Antibody Fv designs against a thioredoxin-like fold domain-containing protein

Target, thioredoxin-like fold domain-containing protein: MGKLILLKKHNCTGCELVDLYLTNEGIHYHTYDVEAAPELAAKYGVMSVPVLLKLDDEGEEVDRIVGYAPDAISQMIE

Starting Fv, numbered sequentially along each chain: VH: EVQLVQSGAEVKKPGESLKISCKGSGYDFTLHWIGWVRQMPGKGLEWMGDIFPLTSKIYYSEKFKVQVTISADKSISTAYLQWSSLKASDTAMYYCARWADGDSAYADYWGQGTLVTVSS VL: DIVMTQTPLSLSVTPGQPASISCRSSQSFPENNDYGLPHWYLQKPGQSPQLLIYEISNRFEGVPDRFSGSGSGTDFTLKISRVEAEDVGVYYCMQNRQTPTTFGQGTKVEIK

Backbone model:
Amino acid sequence: MGKLILLKKHNCTGCELVDLYLTNEGIHYHTYDVEAAPELAAKYGVMSVPVLLKLDDEGEEVDRIVGYAPDAISQMIE
Amino acid sequence: EVQLVQSGAEVKKPGESLKISCKGSGYDFTLHWIGWVRQMPGKGLEWMGDIFPLTSKIYYSEKFKVQVTISADKSISTAYLQWSSLKASDTAMYYCARWADGDSAYADYWGQGTLVTVSS
Amino acid sequence: DIVMTQTPLSLSVTPGQPASISCRSSQSFPENNDYGLPHWYLQKPGQSPQLLIYEISNRFEGVPDRFSGSGSGTDFTLKISRVEAEDVGVYYCMQNRQTPTTFGQGTKVEIK
């Protein structure tokens, strides 16, 4: 029921690896470019990229993963 | 050691096509963005665009995106910059550069440059 | 686009004297995040650009400690504590916070 949101930017290797991992696993997620939407990064206190946020139905953060961490992502998704 | 080796200097006429190359070694080529930077004679540095070889994700400068094509062949660790129809105004030095990992992506290693001269 | 404006555009320095190069961005780099911090490059005569300082103040490997970087917000500075003959060339600041990546105009440093 919650949403997955990936905050990313251009030239970010970890961002591309997270995108690739989630796409290969067939996981639905949304991407936000911190260059285009810096206020979203401020809302969730995101200071680096990539960050994968797990949100509940009210948009509140319930978990986050900083950096490219496929084992942690796998655990978050299951 | 990280190295980026570019193809040799080119002398061309307007309207001709050209593809120049940048071969990376000493690291996992597929896991680093490769950018192209133009330097016109006596001028500063201009970012043209870059590619992530593993996924072939490409960003272009708006100035250059209809003028050049960026590509990579990860099986031979090589990035390319190509023109379908050169103009005299394309005369410049062209550098490839590797972007380091991290939040603040920066070019940590550069190729030696490819001088392209286009004259009628 | 974020414009990076360097001053001065040219600098003639007596060997052993300090030099300071300013780079001003058209948009602020917020203090509360680590992405897109600006960098400094040197292009020596006839050579490719080489990285000097990444992320405002970190010296790249092999860069002498006479080079230092500082700044925040819109104002960034590269300092050379004692200029040597090998420091001659054009210095560029660069931002990659926002696409397109942009460089400053360059500052030419010469020995007089």
């Amino acid at each position: 029921m919650g949403k997955l949101i990936l905050l990313k930017k251009h030239n970010c290797t970890g961002c591309e690896l997270v995108d690739l991992y989630l796409t290969n696993e067939g996981i639905h997620y949304h991407t936000y470019d911190v260059e285009a939407a810096p206020e979203l990064a401020a809302k969730y206190g995101v200071m680096s990229v990539p960050v994968l946020l797990k949100l509940d139905d009210e948009g509140e953060e319930v978990d986050r993963i900083v950096g490219y961490a496929p084992d942690a992502i796998s655990q978050m998704i299951e | 050691e990280v190295q980026l080796v570019q193809s040799g200097a080119e002398v061309k006429k307007p309207g001709e096509s050209l593809k120049i190359s940048c071969k990376g070694s000493g690291y996992d080529f597929t896991l680093h963005w490769i950018g192209w930077v133009r330097q016109m004679p006596g001028k500063g540095l201009e970012w043209m665009g870059d590619i992530f070889p593993l996924t072939s994700k490409i960003y272009y400068s708006e100035k250059f995106k209809v003028q050049v094509t960026i590509s990579a062949d990860k099986s031979i660790s090589t990035a390319y910059l190509q023109w379908s129809s050169l103009k005299a105004s394309d005369t410049a030095m062209y550098y490839c550069a590797r972007w380091a990992d991290g939040d603040s992506a920066y070019a940590d290693y550069w190729g030696q440059g490819t001088l392209v001269t286009v004259s009628s | 686009d974020i414009v990076m404006t360097q001053t001065p555009l040219s600098l003639s320095v007596t060997p052993g004297q300090p030099a300071s190069i300013s780079c001003r961005s058209s948009q602020s780099f917020p203090e509360n995040n680590d992405y897109g911090l600006p960098h400094w490059y040197l292009q020596k005569p006839g050579q490719s650009p080489q990285l000097l300082i990444y992320e405002i103040s970190n010296r790249f490997e092999g860069v002498p400690d006479r080079f230092s970087g500082s700044g925040s917000g819109t104002d960034f500075t590269l300092k050379i504590s004692r200029v040597e003959a090998e420091d001659v060339g054009v210095y560029y600041c660069m931002q990659n916070r926002q696409t397109p990546t942009t460089f400053g105009q360059g500052t030419k440093v010469e020995i007089k």

All structures and binding effects here were computed rather than measured, and could be mistaken.

Design 1. The light chain took aspartate in place of Asn33, which had rested against target Met47, and tyrosine in place of Arg97, which had grazed target Lys9 and Glu35. After these swaps, predicted affinity was lower, and the starting design was kept. Aspartate only brushed target Val46 and Met47, while tyrosine remained as peripheral as arginine. Heavy-chain hydrogen bonds to target Thr13 and Val49 disappeared. A negative charge probably suited the nonpolar valine and methionine poorly.

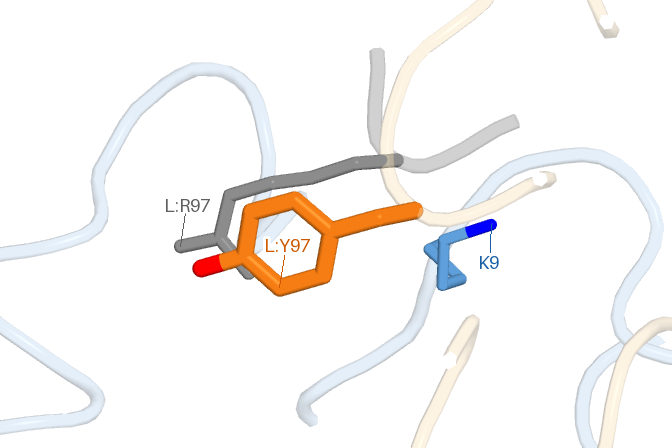
Tyrosine (orange) in place of light-chain Arg97 (gray), with target Lys9 (blue). Here and below, any dashes link polar atoms that lie close in one sampled model; the text goes by what most predictions agree on, which may be fewer bonds.

Design 2. Asparagine went in place of both heavy-chain Leu31, whose backbone had hydrogen-bonded to target Thr13, and light-chain Gln98, which had skimmed target Glu35. The mutant's predicted binding was roughly preserved, and the starting design stayed. Both asparagines made only faint contact. The bond to target Thr13 was lost, as was the one from heavy-chain Asp103 to the target Val49 backbone, so neither appeared indispensable.

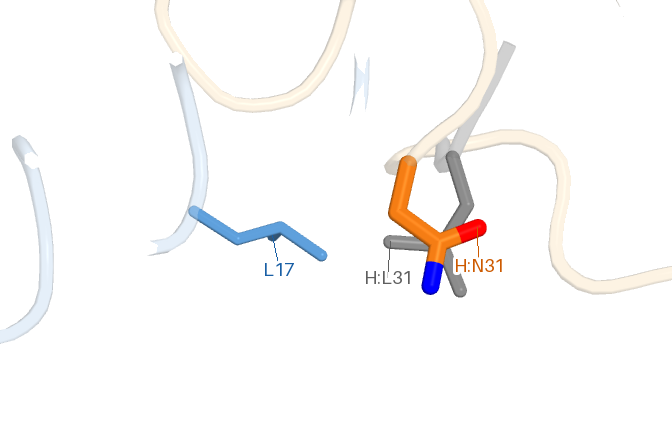
Asparagine in place of heavy-chain Leu31, with target Leu17.

Design 3. Glycine went in place of heavy-chain Asp50, a hydrogen-bond partner of target His10 and Asn11, and aspartate in place of light-chain Tyr35, which had nestled among target Lys9, Val34, Met47, Ser48 and Val49. With these swaps introduced, binding was predicted to weaken greatly, and both were dropped. The complex could not be modelled reliably. Removing the hydrogen bonds, putting a charge in a largely nonpolar site, or both could have been responsible.

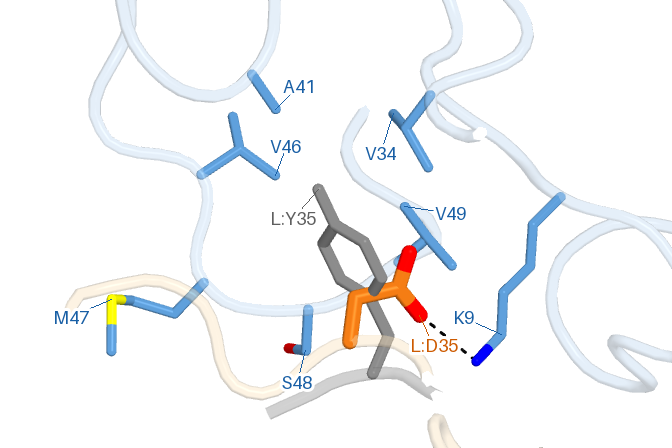
Aspartate in place of light-chain Tyr35, with target Lys9, Val34, Met47, Ser48 and Val49.

Design 4. The light chain took isoleucine in place of Asn33, which had lain against target Met47, and tyrosine in place of Arg97, a loose neighbour of target Lys9 and Glu35. In the prediction, this variant seemed to bind more strongly than the start, and it became the best design so far. Isoleucine brushed target Val46 and Met47, and tyrosine just reached target Pro38. Light-chain Asn32 and Asp34 settled against target Met47 and Ser48, respectively. Only light-chain position 33 differed from design 1, so isoleucine was favored over aspartate, plausibly because it matched the nonpolar surface.

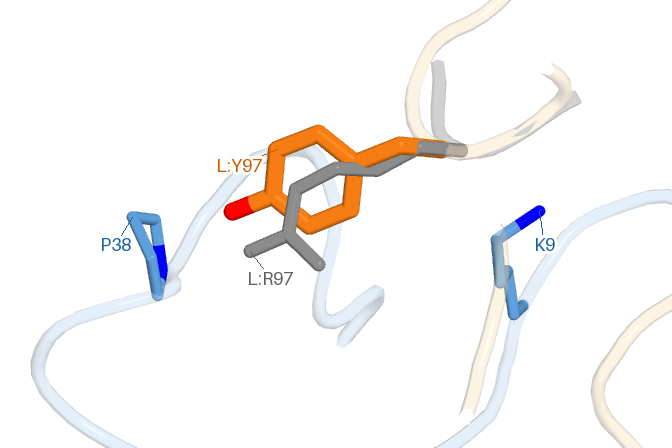
Tyrosine in place of light-chain Arg97, with target Lys9 and Pro38.

Design 5. Aspartate went in place of both heavy-chain Gly102, which had skimmed target Asn11, Cys12 and Thr13, and light-chain Asn32, which had leaned on target Met47. Relative to the best design so far, predicted binding persisted essentially unchanged, and neither swap was kept. The heavy-chain aspartate found no lasting partner, and the light-chain one only grazed target Met47. Both charges may have stayed exposed to water at little cost.

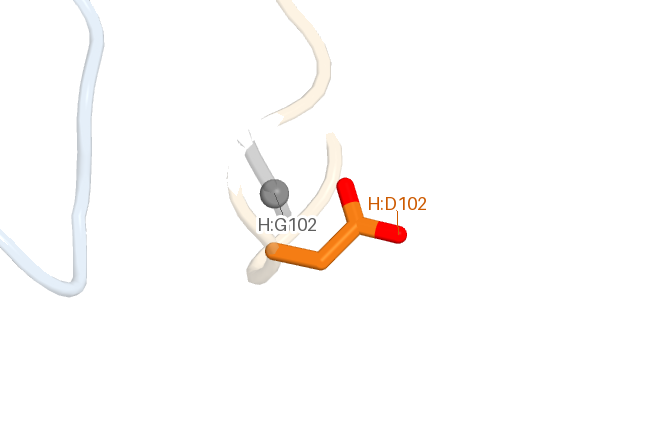
Aspartate in place of heavy-chain Gly102, with no target residue near enough to draw.

Design 6. Serine went in place of both heavy-chain Leu31, whose backbone had bonded to target Thr13, and light-chain Tyr97, which had brushed target Lys9, Glu35 and Pro38. After these swaps, computed affinity was lower, so design 4 stood. Both serines made slight contact. Heavy-chain Trp33 traded its contact with target His10 for packing and a hydrogen bond at target Cys12. Smaller side chains may have supported the loops less well, though neither swap was isolated.

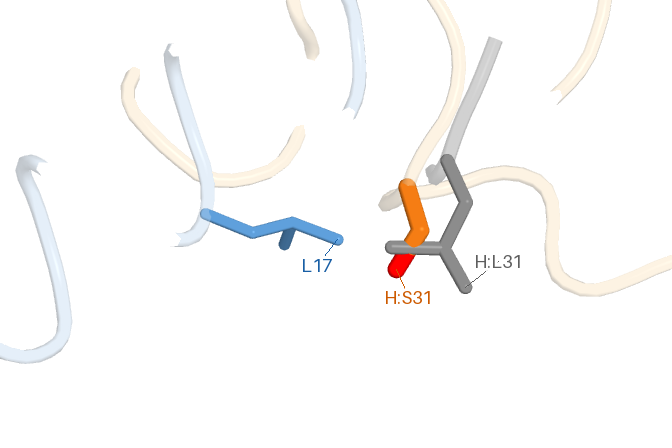
Serine in place of heavy-chain Leu31, with target Leu17.

Design 7. Serine went in place of heavy-chain Asp101, which by then had no consistent target contact, and valine in place of light-chain Tyr35, which had spanned target Lys9, Val34 and Met47 through Val49. The mutant's predicted binding was sharply diminished, and it was discarded. Serine met target Thr13, but valine fell short of target Val34 and Met47. This suggested that nonpolar character could not substitute for the ring's reach, although the heavy-chain swap may have contributed.

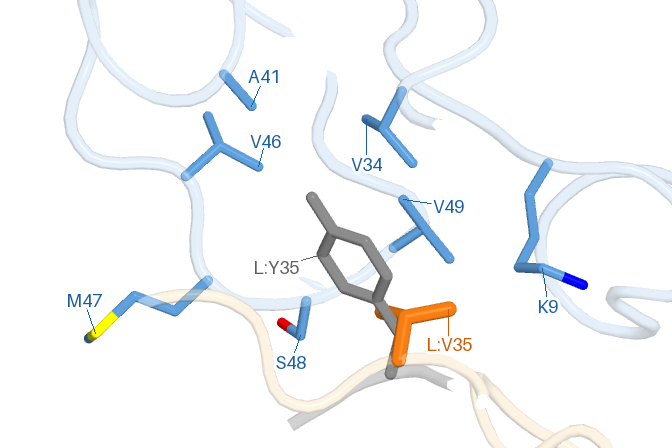
Valine in place of light-chain Tyr35, with target Lys9, Val34, Met47, Ser48 and Val49.

Design 8. Serine went in place of both heavy-chain Leu31, with its backbone bond to target Thr13, and light-chain Asn96, which had hydrogen-bonded to target Asn11 and, through its backbone, to target Lys9. With the pair introduced, binding was expected to weaken, and design 4 remained. Light-chain Ser96 kept only the backbone bond, probably being too short for the other. Heavy-chain Ser31 skimmed target Thr13 and Leu17 and, as in design 6, may have carried some of the cost. New heavy-chain backbone bonds to target Thr13 and Gly14 evidently did not compensate.

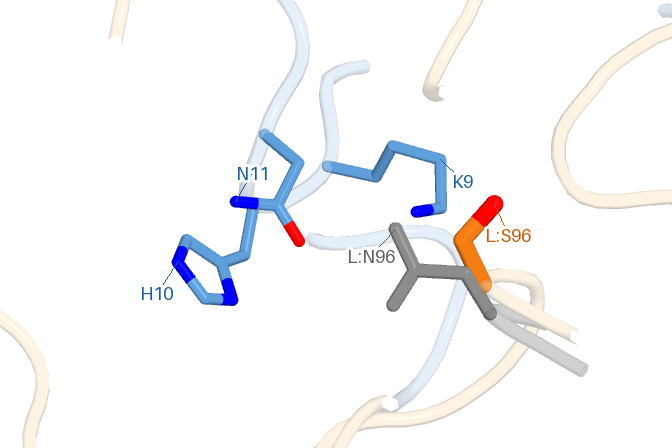
Serine in place of light-chain Asn96, with target Lys9, His10 and Asn11.

Design 9. The heavy chain took histidine in place of Tyr59, which had pressed against target His10, and threonine in place of Gly102, which had grazed target Asn11, Cys12 and Thr13. As modelled, this variant seemed to bind more strongly than design 4, and both swaps were carried forward. Histidine stayed against target His10, while threonine hardly met the target. Target His10 lost contacts with heavy-chain Trp33, Trp47 and Asp50, but gained a hydrogen bond with light-chain Asn96 and packing against light-chain Asn96 and Thr99. A better seat for it between the chains was one possible explanation.

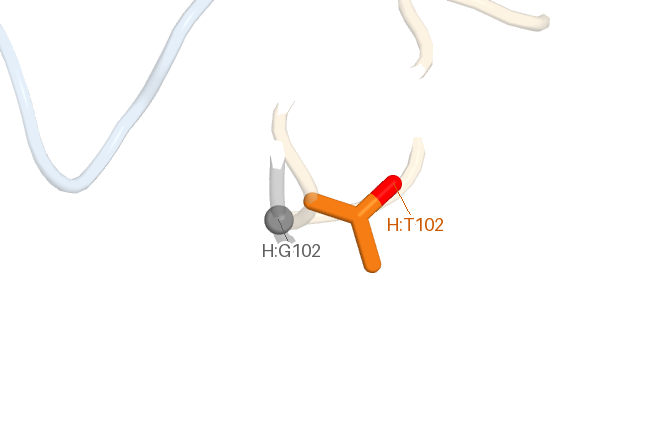
Threonine in place of heavy-chain Gly102, with no target residue near enough to draw.

Design 10. Tyrosine went in place of heavy-chain Trp99, which had only brushed target Asn11, and lysine in place of light-chain Asp34, which had bonded backbone to backbone with target Met47. Relative to design 9, predicted binding improved, making this the best design so far. Tyrosine sat against target Asn11, while lysine gave up the backbone bond. Light-chain Ile33 closed onto target Met47, and the backbones of heavy-chain Asp103 and light-chain Asn96 gained bonds to target Lys9 and His10, respectively. The smaller ring or the reversed charge may have let the loops settle closer.

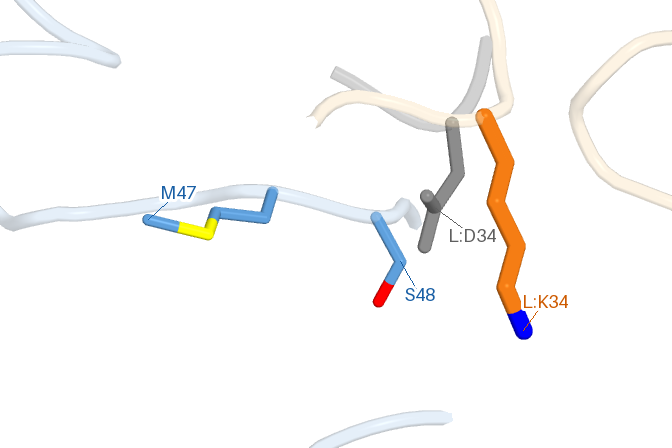
Lysine in place of light-chain Asp34, with target Met47 and Ser48.

Design 11. The heavy chain took serine in place of Trp33, which had covered target Asn11 and Glu16, and asparagine in place of Asp101, which now rested on target Thr13. After these swaps, predicted affinity was far lower, and design 10 was retained. Asparagine kept the aspartate's contact, but serine reached only target Asn11, and heavy-chain Lys57 no longer lay against target Glu16. Loss of the broad indole ring was the likelier cause.

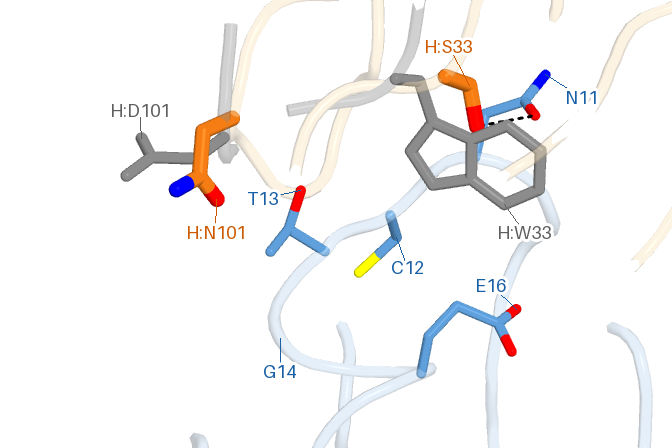
Serine and asparagine in place of heavy-chain Trp33 and Asp101, with target Asn11, Thr13 and Glu16.

Design 12. The light chain took serine in place of Asn32, which had skimmed target Met47, and valine in place of Ile33, which had sat firmly against it. The mutant's computed binding was approximately preserved, so design 10 stayed. Each new residue took over its predecessor's contact, although light-chain Tyr35 slipped off target Met47. A smaller branched nonpolar side chain apparently sufficed at light-chain position 33.

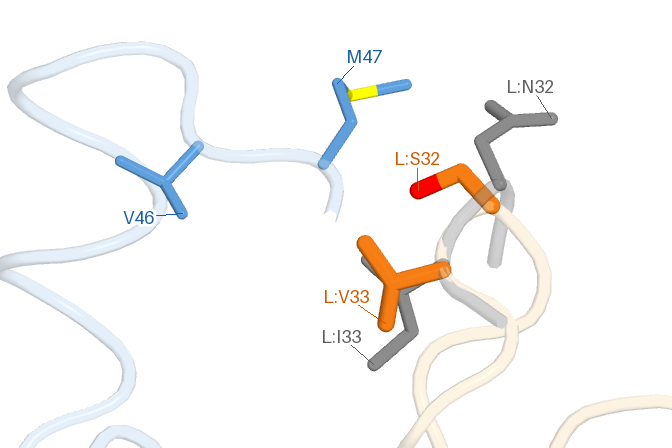
Serine and valine in place of light-chain Asn32 and Ile33, with target Val46 and Met47.

Design 13. The light chain took lysine in place of Gln98, which had lain along target Glu35 and bonded to its backbone, and serine in place of Thr99, which had touched target His10. With these introduced, binding was predicted to stay about the same, and neither was adopted. Both packing contacts survived, but the hydrogen bond did not. Lysine formed no salt bridge with target Glu35, perhaps explaining why the opposite charge brought no evident gain.

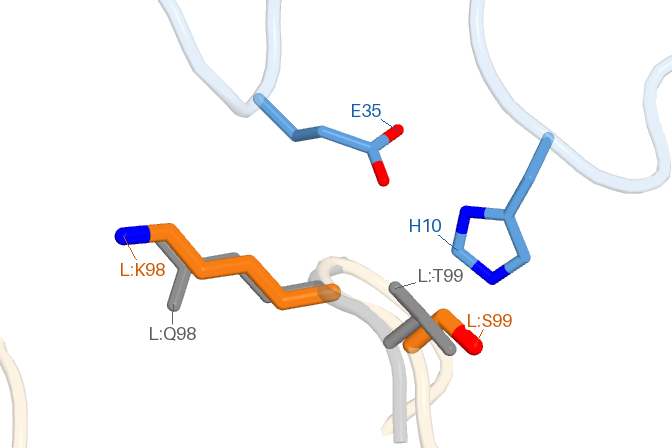
Lysine and serine in place of light-chain Gln98 and Thr99, with target His10 and Glu35.

Design 14. The heavy chain took glutamine in place of Lys57 and phenylalanine in place of Asp103. The lysine had formed a salt bridge with target Glu16, near the like-charged target Lys8. The aspartate had fitted against target Ser48 and Val49 and hydrogen-bonded to target Lys9 and Val49. In the prediction, this variant seemed to bind far less strongly than design 10, and it was set aside. No dependable bound structure emerged. A bulky ring may not have fitted the aspartate's site, though the lost salt bridge could also have mattered.

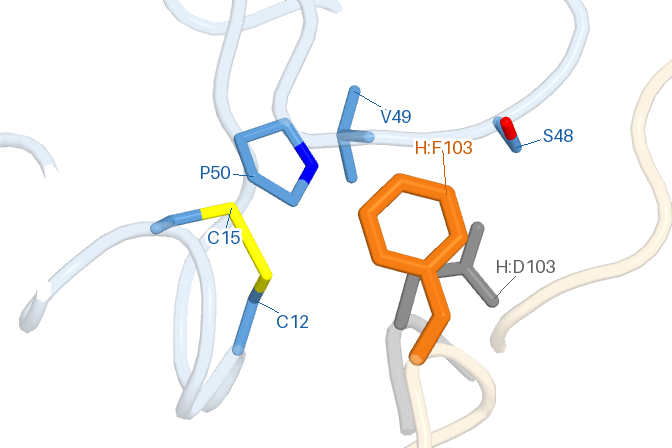
Phenylalanine in place of heavy-chain Asp103, overlaid on the earlier design's pose, with target Cys12, Cys15, Ser48, Val49 and Pro50.

Design 15. Histidine went in place of heavy-chain Lys57, the salt-bridge partner of target Glu16, and threonine in place of light-chain Gln98, which had bonded to the target Glu35 backbone. Relative to the best design so far, predicted binding persisted about unchanged, and neither swap was kept. Histidine touched and hydrogen-bonded to target Glu16, while threonine met target Glu35 without a bond. The salt bridge thus looked replaceable, casting more suspicion on the phenylalanine in design 14.

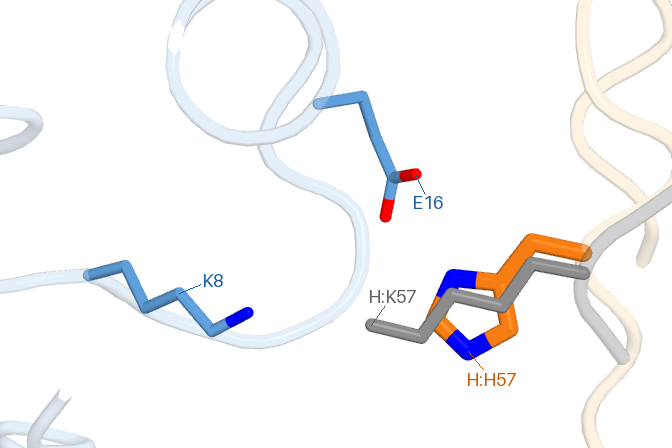
Histidine in place of heavy-chain Lys57, with target Lys8 and Glu16.

Design 16. The heavy chain took tyrosine in place of Trp33, which had lain over target Asn11 and Glu16, and tryptophan in place of Phe52, which had contacted target Thr13 and Glu16. After these swaps, modelled affinity was much lower, and design 10 stood. Tyrosine gained a hydrogen bond to target Glu16, and tryptophan extended to target Leu17 and Leu20, while heavy-chain Leu31 and Asp101 lost their packing. The contacts did not readily explain so large a drop.

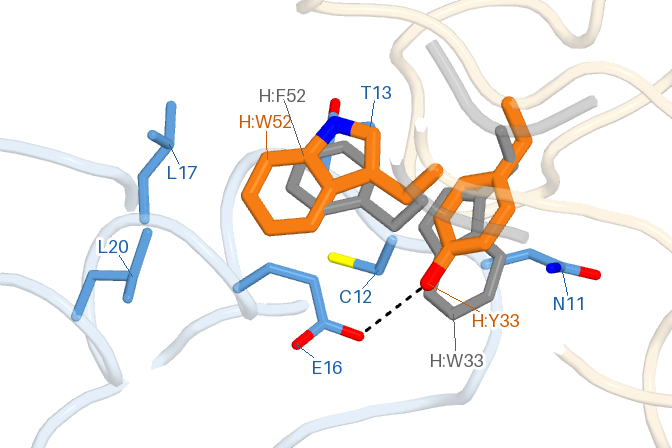
Tyrosine and tryptophan in place of heavy-chain Trp33 and Phe52, with target Asn11, Thr13, Glu16, Leu17 and Leu20.

Design 17. Histidine went in place of heavy-chain Trp33, which had covered target Asn11 and Glu16, and tryptophan in place of light-chain Asn96, which had hydrogen-bonded to target Lys9, His10 and Asn11. The mutant's predicted binding was greatly diminished, and it was not kept. Histidine met target Asn11 and Cys12 but missed Glu16. The new tryptophan leaned on target Asn11, retaining only its backbone bond to target Lys9. Either the smaller heavy-chain ring or the disrupted polar network could have accounted for the loss.

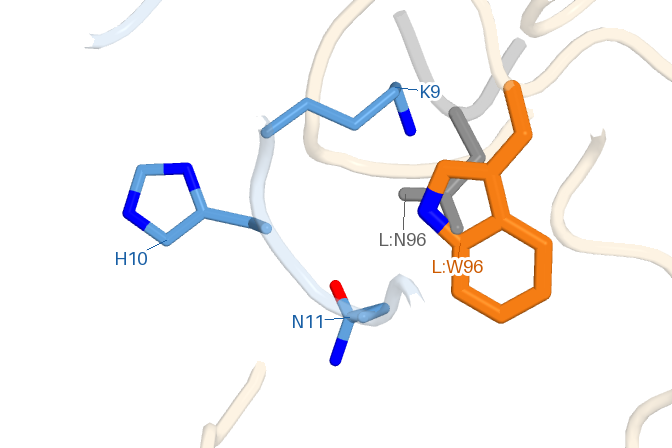
Tryptophan in place of light-chain Asn96, with target Lys9, His10 and Asn11.

Design 10 was the best overall, with a confidently modelled interface and far better predicted binding than the start. It carried heavy-chain His59, Tyr99 and Thr102 and light-chain Ile33, Lys34 and Tyr97.

Final Fv: VH: EVQLVQSGAEVKKPGESLKISCKGSGYDFTLHWIGWVRQMPGKGLEWMGDIFPLTSKIHYSEKFKVQVTISADKSISTAYLQWSSLKASDTAMYYCARYADTDSAYADYWGQGTLVTVSS VL: DIVMTQTPLSLSVTPGQPASISCRSSQSFPENIKYGLPHWYLQKPGQSPQLLIYEISNRFEGVPDRFSGSGSGTDFTLKISRVEAEDVGVYYCMQNYQTPTTFGQGTKVEIK

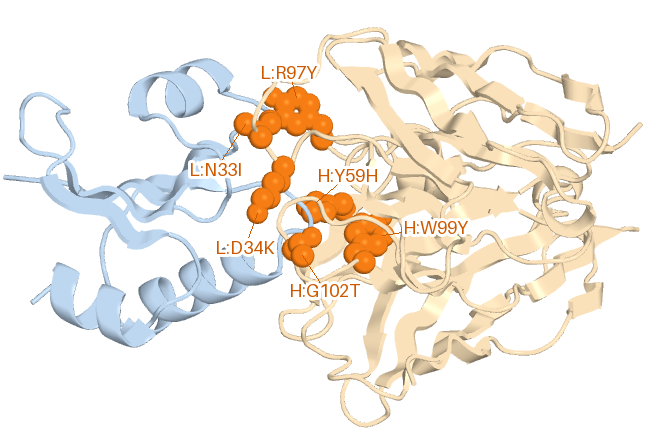
The final complex, with the target pale blue, the binder pale orange and side chains that differ from the start as orange spheres.

The predictions favored a binder that surrounded the target's Lys9 to Asn11 loop with compact hydrogen-bonding residues, namely light-chain Asn96 and heavy-chain Asp50 and Asp103, backed by the rings of heavy-chain His59 and Tyr99. Along target Thr13 and Glu16, they favored keeping heavy-chain Trp33 and Phe52, with lysine or histidine as a polar partner at heavy-chain position 57. Around target Val34 and Met47 to Val49, they favored the aromatic reach of light-chain Tyr35 and isoleucine or valine at light-chain position 33. Light-chain positions 32, 98 and 99 tolerated the polar alternatives tried.

The predictions argued against replacing heavy-chain Trp33 even with another aromatic, shrinking light-chain Tyr35, resizing light-chain Asn96, removing the heavy-chain Asp50 side chain or adding bulk at heavy-chain Asp103. Aspartate at light-chain position 33 and serine at heavy-chain position 31 also accompanied weaker predicted binding. Because the swaps came in pairs, most of these single-position preferences remained inferences.